# Reading a minibinder interface on an archaeal ArsR regulator

The surface this binder covered was a mix of helix, loop and a little strand, with exposed hydrophobic side chains bordered by charged ones. It belonged to an ArsR family transcriptional regulator from a Candidatus Aenigmatarchaeota archaeon, and the sequence used may be just one domain of that protein.

Target sequence: MKPNEYLDEISYLFASSLSRKILIAIDILSFTTPTVIAKIIKTSPSNVSTKLIKLREKGLVVCLTPERKKGRIYGLTKKGEYVIKFFDGYKAELNLNRELFEIKYVGSKIKRL

Starting minibinder, 79 residues: QSFSERYALIKQLYVQAGYSPDFVRMLLSEVRAGASAREILEATRRFLRENAGESNDLIAEMFDSEELIEYWLRRVRRQ

Predicted complex (target, then binder):
């Protein structure tokens, strides 16, 4: 039954806001590094890396640069792309600093609410 | 237009992560103009040669090869 596909992964993401934010950041940026994610969601790179191990084990992310020792880049798998669609309403979790950034950087193109 | 809103969000997140605003503006302008991955790689390398900045290592790490940029472009251009 397709609506119940990947129920374990979806349940995990409901239970872990940090893992959910990491996956959403990768989805928006297409690919990124633990350091970039950590700056976006305001946590340590080590916390991000620990969650990326779990997300990779669940088949939701893939390392695109496995040969690197530093600055490894992660993207979503096709499974990750499917699963994250159940969390489209959670993108606001990443926009905490949107107002300050949009006023300073993009304000001429996107008006304040 | 949701296209403009998506790119504004990408721009916000990159700048929040510490990328140069000038680099992000150039990058997204190239994407909107239909630039190829090779053209973006060349523009990125030119930017890094012509600009000194704290985010240059971050830029070089992310936009390091035509293959990585092609992967990125395919997804940035999708909904």
């Amino acid at each position: 039954m397709k609506p119940n596909e990947y129920l374990d992964e979806i349940s995990y993401l409901f239970a872990s806001s940090l893992s959910r934010k990491i996956l959403i950041a990768i989805d928006i940026l297409s690919f990124t590094t633990p350091t970039v994610i950590a700056k976006i969601i305001k946590t340590s790179p080590s916390n991000v890396s620990t969650k990326l191990i779990k997300l990779r084990e669940k088949g939701l992310v893939v390392c695109l640069t496995p040969e690197r020792k530093k600055g490894r880049i992660y993207g979503l798998t096709k499974k990750g792309e499917y699963v994250i669609k159940f969390f489209d309403g959670y993108k606001a979790e990443l926009n905490l600093n949107r107002e300050l950034f949009e006023i300073k950087y993009v304000g001429s193109k996107i008006k304040r609410l | 237009q949701s296209f403009s809103e998506r790119y504004a969000l990408i721009k916000q997140l990159y700048v929040q992560a510490g990328y140069s605003p000038d680099f992000v503006r150039m990058l997204l302008s190239e994407v909107r103009a239909g630039a190829s991955a090779r053209e973006i790689l060349e523009a990125t390398r030119r930017f890094l040669r012509e600009n000194a900045g704290e985010s240059n290592d971050l830029i070089a790490e992310m936009f390091d090869s035509e293959e990585l940029i092609e992967y990125w472009l395919r997804r940035v251009r999708r909904q």

Nothing here was measured: the structures and binding effects were all computed predictions.

At the start, the binder's helix 1 lay against target I28, L29, V36 and I40, while helices 4 and 5 gathered around target F31. Each mutant was compared with the parent sequence, meaning the best design up to that point. Substitutions always refer to the binder.

1. Applied to the starting binder, F47W was predicted to be neutral for binding. Neither the phenylalanine nor the larger tryptophan at this helix 3 position made steady contact with the target, which probably explains the indifference. Binder L13 picked up target L96, to no evident benefit, and the parent sequence stayed as it was.

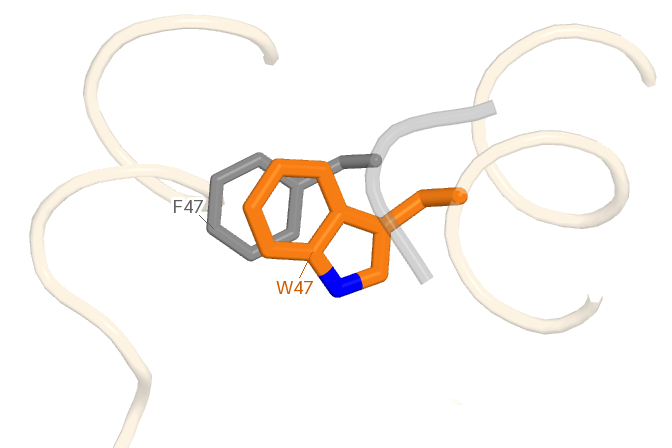
F47W, with no target residue near enough to draw; the close-ups show old side chains in gray, new ones in orange and target residues in blue. Each close-up shows one of several predicted models, with close polar atoms joined by dashes; the text follows the consensus of the predictions, so the two can differ.

2. E61V, in helix 4, yielded a predicted binder about equivalent to the parent sequence. The valine gave up glutamate's packing against target G71, and the pose shifted, but the backbone hydrogen bond to target R68 survived. Such a bond needs no particular side chain, which may be why losing the charge was tolerated. Glutamate stayed.

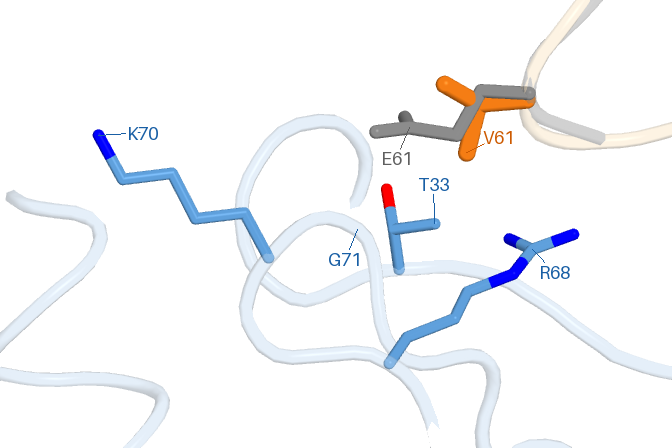
E61V beside target T33, R68, K70 and G71.

3. Next to the parent sequence, the L68G mutant was predicted to bind far worse. In helix 5, the leucine had nestled against target F31, T65 and I73. Glycine only grazed F31, the pose shifted, and binder A17 lost target V36. Removing the side chain probably left a hydrophobic hollow unfilled, and glycine also tends to destabilize helices.

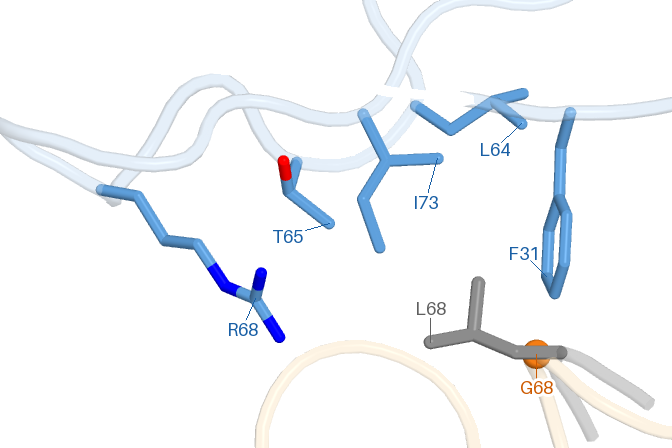
L68G among target F31, L64, T65, R68 and I73.

4. Let's talk about Y19F. It helped predicted binding and was carried forward. Without its hydroxyl, this residue in the loop after helix 1 actually touched target V36 more lightly, while binder M62 gained target T33 and binder F63 gained target F31. A less polar ring may have let the binder settle better, though its own contacts did not explain the gain.

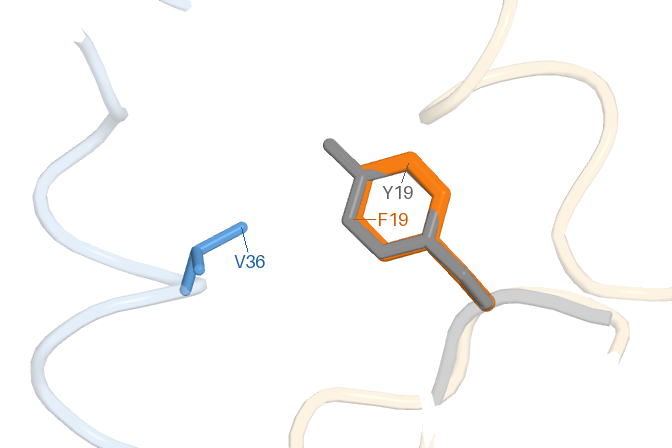
Y19F next to target V36.

5. Relative to the new parent sequence, I10A seemed to leave predicted complex formation unaffected. Both isoleucine and alanine only brushed target I28 and L29 from helix 1, so there was apparently little to lose. Elsewhere, binder L13 gained target L94, binder A17 gained target I40, and binder L58 lost target V36. The substitution was not kept.

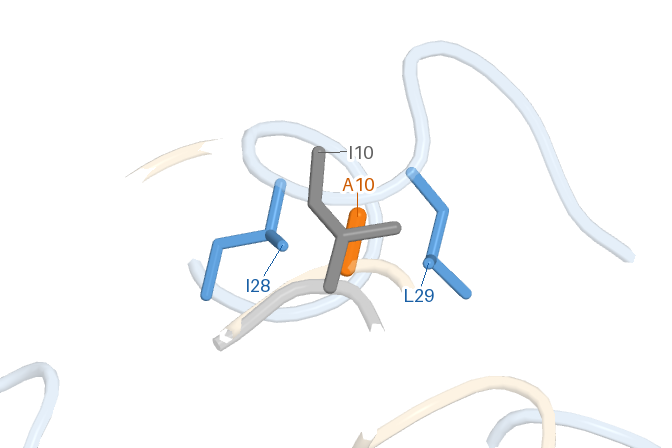
I10A near target I28 and L29.

6. L68F was predicted to be highly detrimental to binding. The phenylalanine still met target F31, but it exchanged target T65 and I73 for L64, and the binder adopted a different pose. Hydrophobicity alone was evidently not enough: a broad, rigid ring probably could not fit the space that suited a branched leucine.

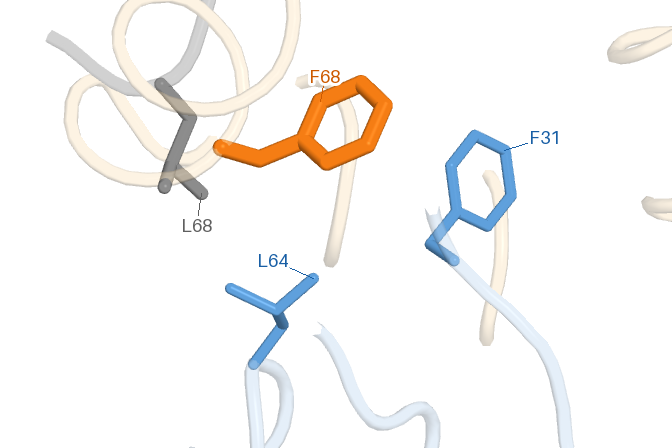
L68F with target F31 and L64, the old binder laid onto the new pose.

7. L9E, in helix 1, yielded a tighter predicted binder and joined Y19F in the parent sequence. The leucine had rested on target I28, whereas glutamate lay against target K91 and L96 and formed a salt bridge with K91. Binder Q12 also gained target L96 and a hydrogen bond to the target N95 backbone, and binder L13 reached target L94. Engaging this additional patch plausibly outweighed the packing lost at binder L58 and F63.

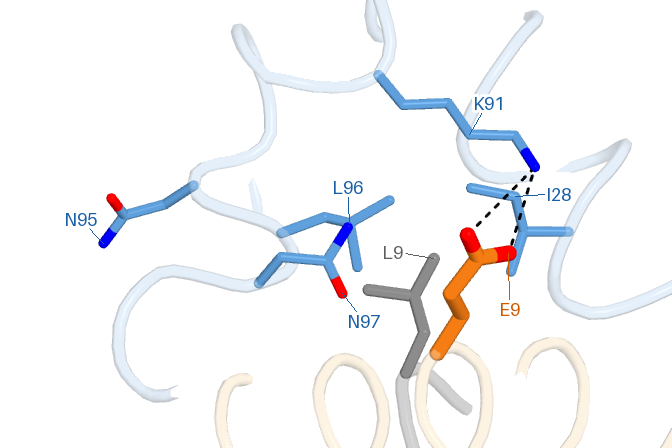
L9E with target I28, K91, N95, L96 and N97.

8. Compared with that parent sequence, the F63N mutant was expected to bind far worse. The helix 4 phenylalanine had only skimmed target F31, and asparagine made no steady target contact. The pose shifted, and binder M62 lost target T33. So small a direct contact hardly explained so large a penalty; the ring may have supported the binder's own packing, a job poorly suited to a small polar residue.

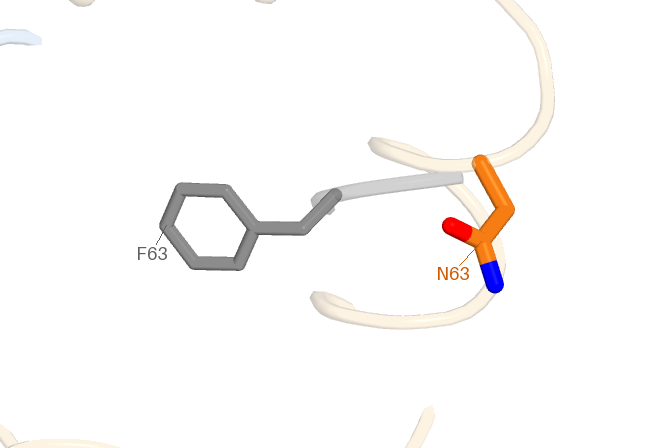
F63N, with the old binder laid onto the new pose and no target residue close enough to draw.

9. Now consider the reversal, F19Y. It hurt predicted binding, so phenylalanine stayed. Both rings sat against target V36, but with the hydroxyl restored, binder M62 lost target T33. The preference for phenylalanine had now appeared in two backgrounds, suggesting that a purely nonpolar ring suited this loop, perhaps through its effect on nearby packing.

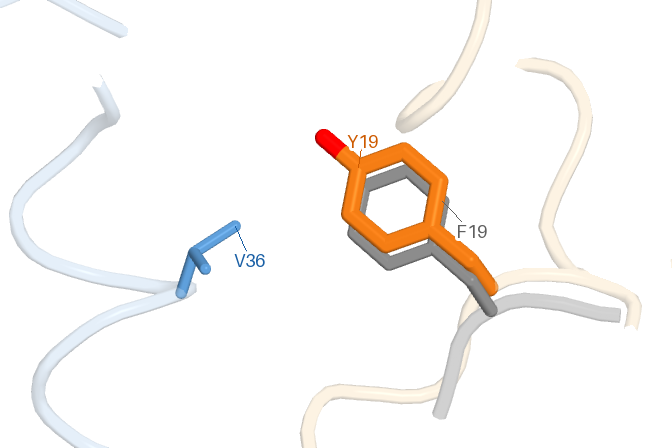
F19Y beside target V36.

10. Relative to the parent sequence, E9Y appeared to make little difference to predicted complex formation. Tyrosine kept the contact with target L96 but gave up target K91, salt bridge included. Binder I10 gained target L29, while binder A17 lost target I40. The salt bridge therefore looked dispensable, and reaching L96, which glutamate and tyrosine did but the original leucine did not, may have mattered more. Glutamate was retained.

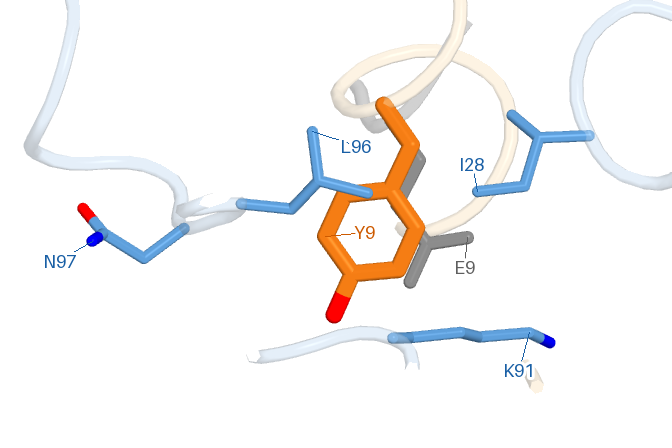
E9Y with target I28, K91, L96 and N97.

11. Applied to this binder, Q16A was predicted to be neutral. The helix 1 glutamine had made only glancing contact with target K39, I40, L94 and N95, and alanine just reached K39. Binder Q12 also lost a hydrogen bond to the target N97 backbone. These peripheral interactions apparently contributed little, and the parent sequence was unchanged.

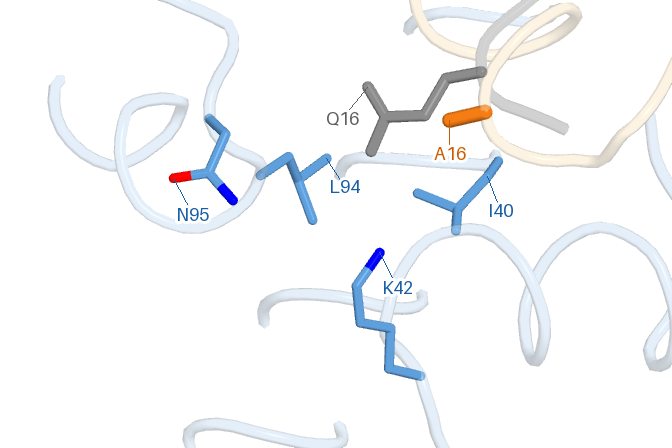
Q16A near target I40, K42, L94 and N95.

12. L68V yielded a looser binder in the predictions. Valine held on to target F31 and I73 but fell short of T65, and binder Y71 lost its packing against target F31. A new salt bridge from binder D64 to target R68 and a contact from binder F63 to target F31 did not compensate. Valine seemed to offer the appropriate chemistry with too little reach.

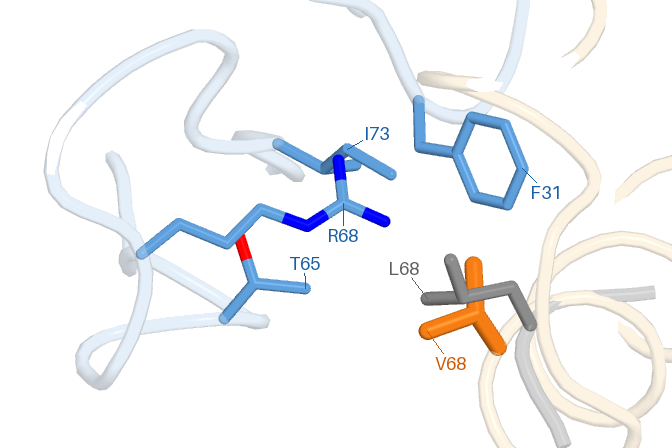
L68V among target F31, T65, R68 and I73.

13. Next to the parent sequence, the A17T mutant was predicted to bind worse. Threonine kept alanine's contacts with target V36 and I40 and added packing and a backbone hydrogen bond with target K39. Other contacts appeared too, including a hydrogen bond from binder Y71 to the target L76 backbone. However, binder Q12 lost its bond to target N95, and binder L13 lost target L94. The bulkier, beta-branched residue may have nudged helix 1 away from that patch.

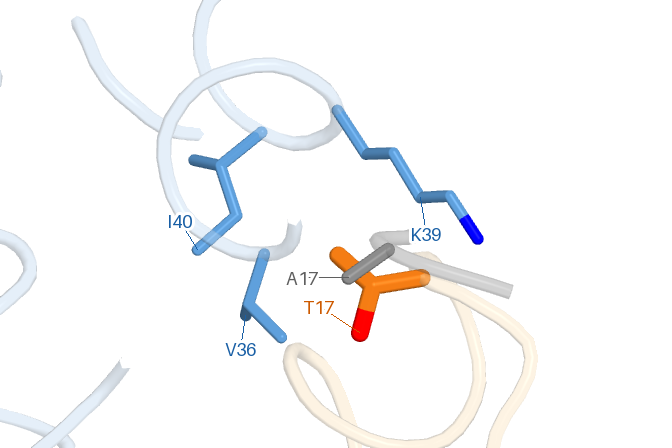
A17T against target V36, K39 and I40.

14. Let's turn to L68Y. It badly hurt predicted binding. No reliable pose emerged, so there were no trustworthy new contacts to compare with leucine's hold on target F31, T65 and I73. As with phenylalanine, the ring was probably a poor fit, and the hydroxyl would have added a polar group to a largely hydrophobic site.

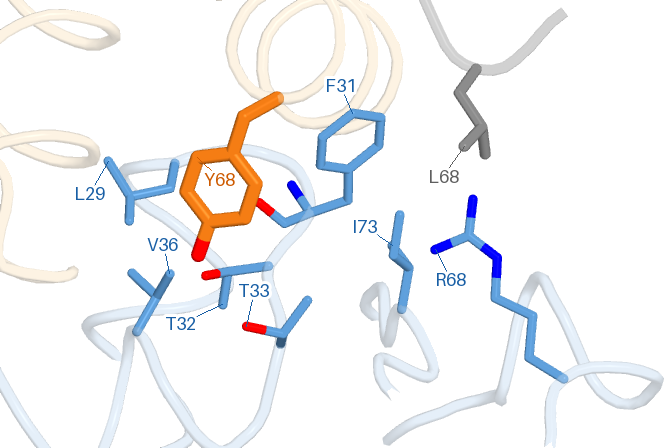
L68Y laid onto the earlier design's pose, with target L29, F31, T32, T33, V36, R68 and I73.

15. Relative to a parent sequence that now carried E9, I10A seemed to leave predicted complex formation unaffected. Here the isoleucine did pack against target I28, while alanine only grazed I28 and L29. Binder F63 gained target F31, and binder D64 formed a salt bridge with target R68. Two similar outcomes suggested that position 10 did not need its bulk, though isoleucine stayed.

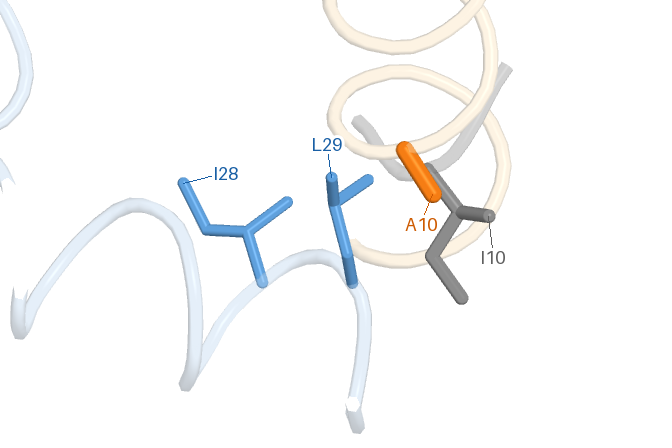
I10A beside target I28 and L29.

16. Y14V, in helix 1, was predicted to be detrimental to binding. Tyrosine had leaned on target L29, which the shorter valine scarcely reached. Binder M62 lost target T33, and a salt bridge between binder D64 and target R68 did not rescue the mutant. Covering L29 from here probably called for a larger side chain.

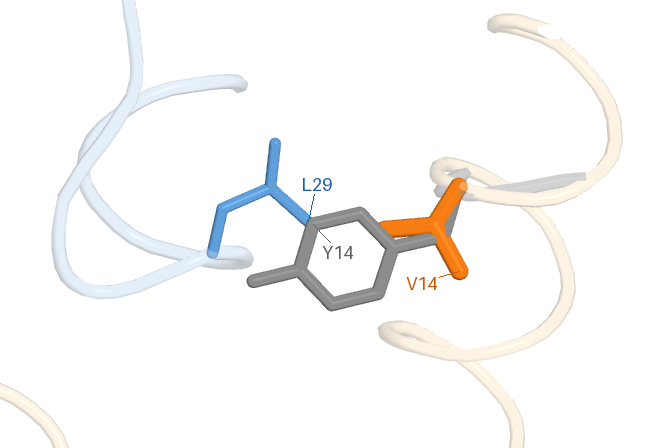
Y14V next to target L29.

17. V15L yielded a tighter predicted binder and was carried forward alongside L9E and Y19F. Neither residue at this helix 1 position made steady contact with the target. Elsewhere, binder L58 gained target V36, and binder M62 lost target T33. The contacts offered no clear explanation, but leucine favors helices more than valine does and may have steadied this one.

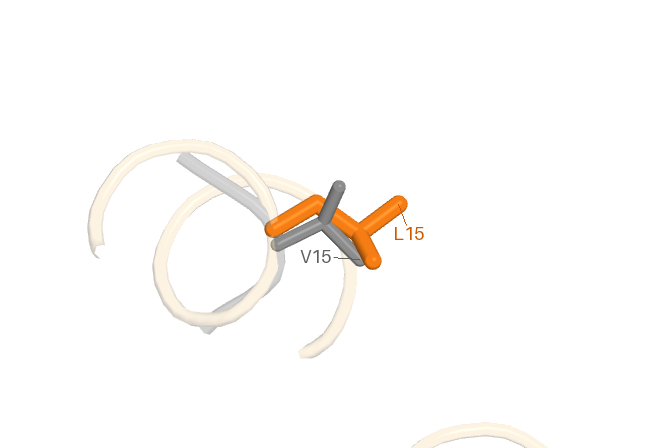
V15L, with no target residue close enough to draw.

18. Against the updated parent sequence, the L13V mutant was expected to bind far worse. From helix 1, the leucine had spanned target I28, L29, I40, L94 and L96. Valine lost L94, and binder E9 slipped from target L96 to I28. Although most of the neighbors remained, the shorter side chain probably filled this hydrophobic cluster less snugly and suited the helix less well.

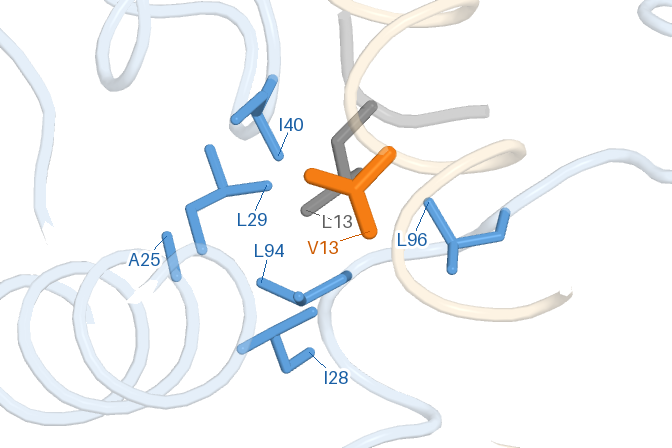
L13V among target A25, I28, L29, I40, L94 and L96.

19. Consider L68V in this background. It hurt predicted binding and was not kept. Valine again retained target F31 and I73 while losing T65, and binder M62 took over from L58 against target V36. Since the T65 contact vanished in both backgrounds, leucine's extra length was the likeliest source of its advantage.

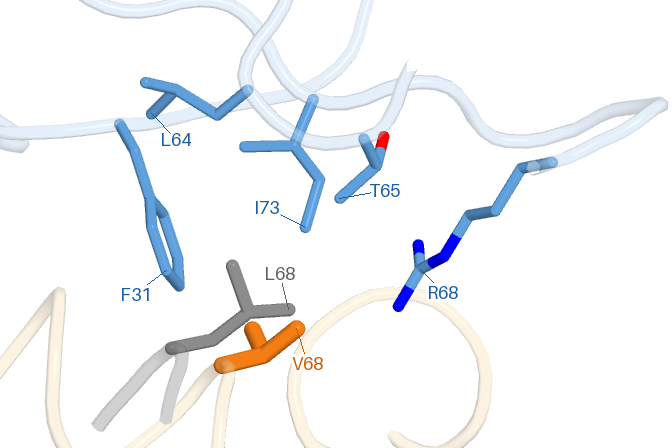
L68V with target F31, L64, T65, R68 and I73.

The best design overall was L9E/V15L/Y19F, predicted to bind far better than the starting binder and modelled with a confident interface.

Final sequence: QSFSERYAEIKQLYLQAGFSPDFVRMLLSEVRAGASAREILEATRRFLRENAGESNDLIAEMFDSEELIEYWLRRVRRQ

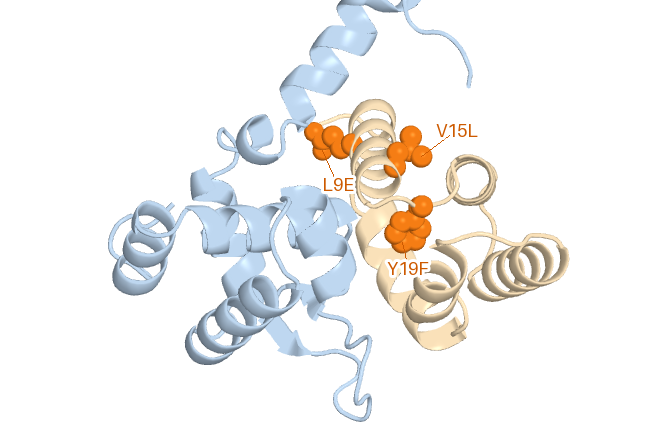
The whole final complex, with the target in pale blue, the binder in pale orange and the side chains that differ from the start as orange spheres.

## What this target wants from a binder

The predictions favored two well-fitted leucines. Binder L13 sat among target I28, L29, I40, L94 and L96, and binder L68 lay against target F31, T65 and I73. Valine was a poor replacement at both, and glycine or an aromatic ring at 68 was strongly disfavored.

Around these anchors, the predictions favored a large residue at binder position 14 to cover target L29, a small alanine at 17 facing target V36, and phenylalanine over tyrosine at 19. At position 9, glutamate and tyrosine both reached target L96 and did about equally well. Binder L15 and F63 mattered despite little or no direct contact, possibly by supporting the fold, while positions 10, 16, 47 and 61 tolerated the substitutions tried.

The final model also placed binder M62, Y71 and W72 against target F31, with salt bridges from binder R75 and R78 to target E81, but none of those positions was varied. Overall, the predictions favored preserving the close hydrophobic fit and avoiding shortened anchors, a polar asparagine at 63 or threonine at 17, even when a substitution brought new contacts.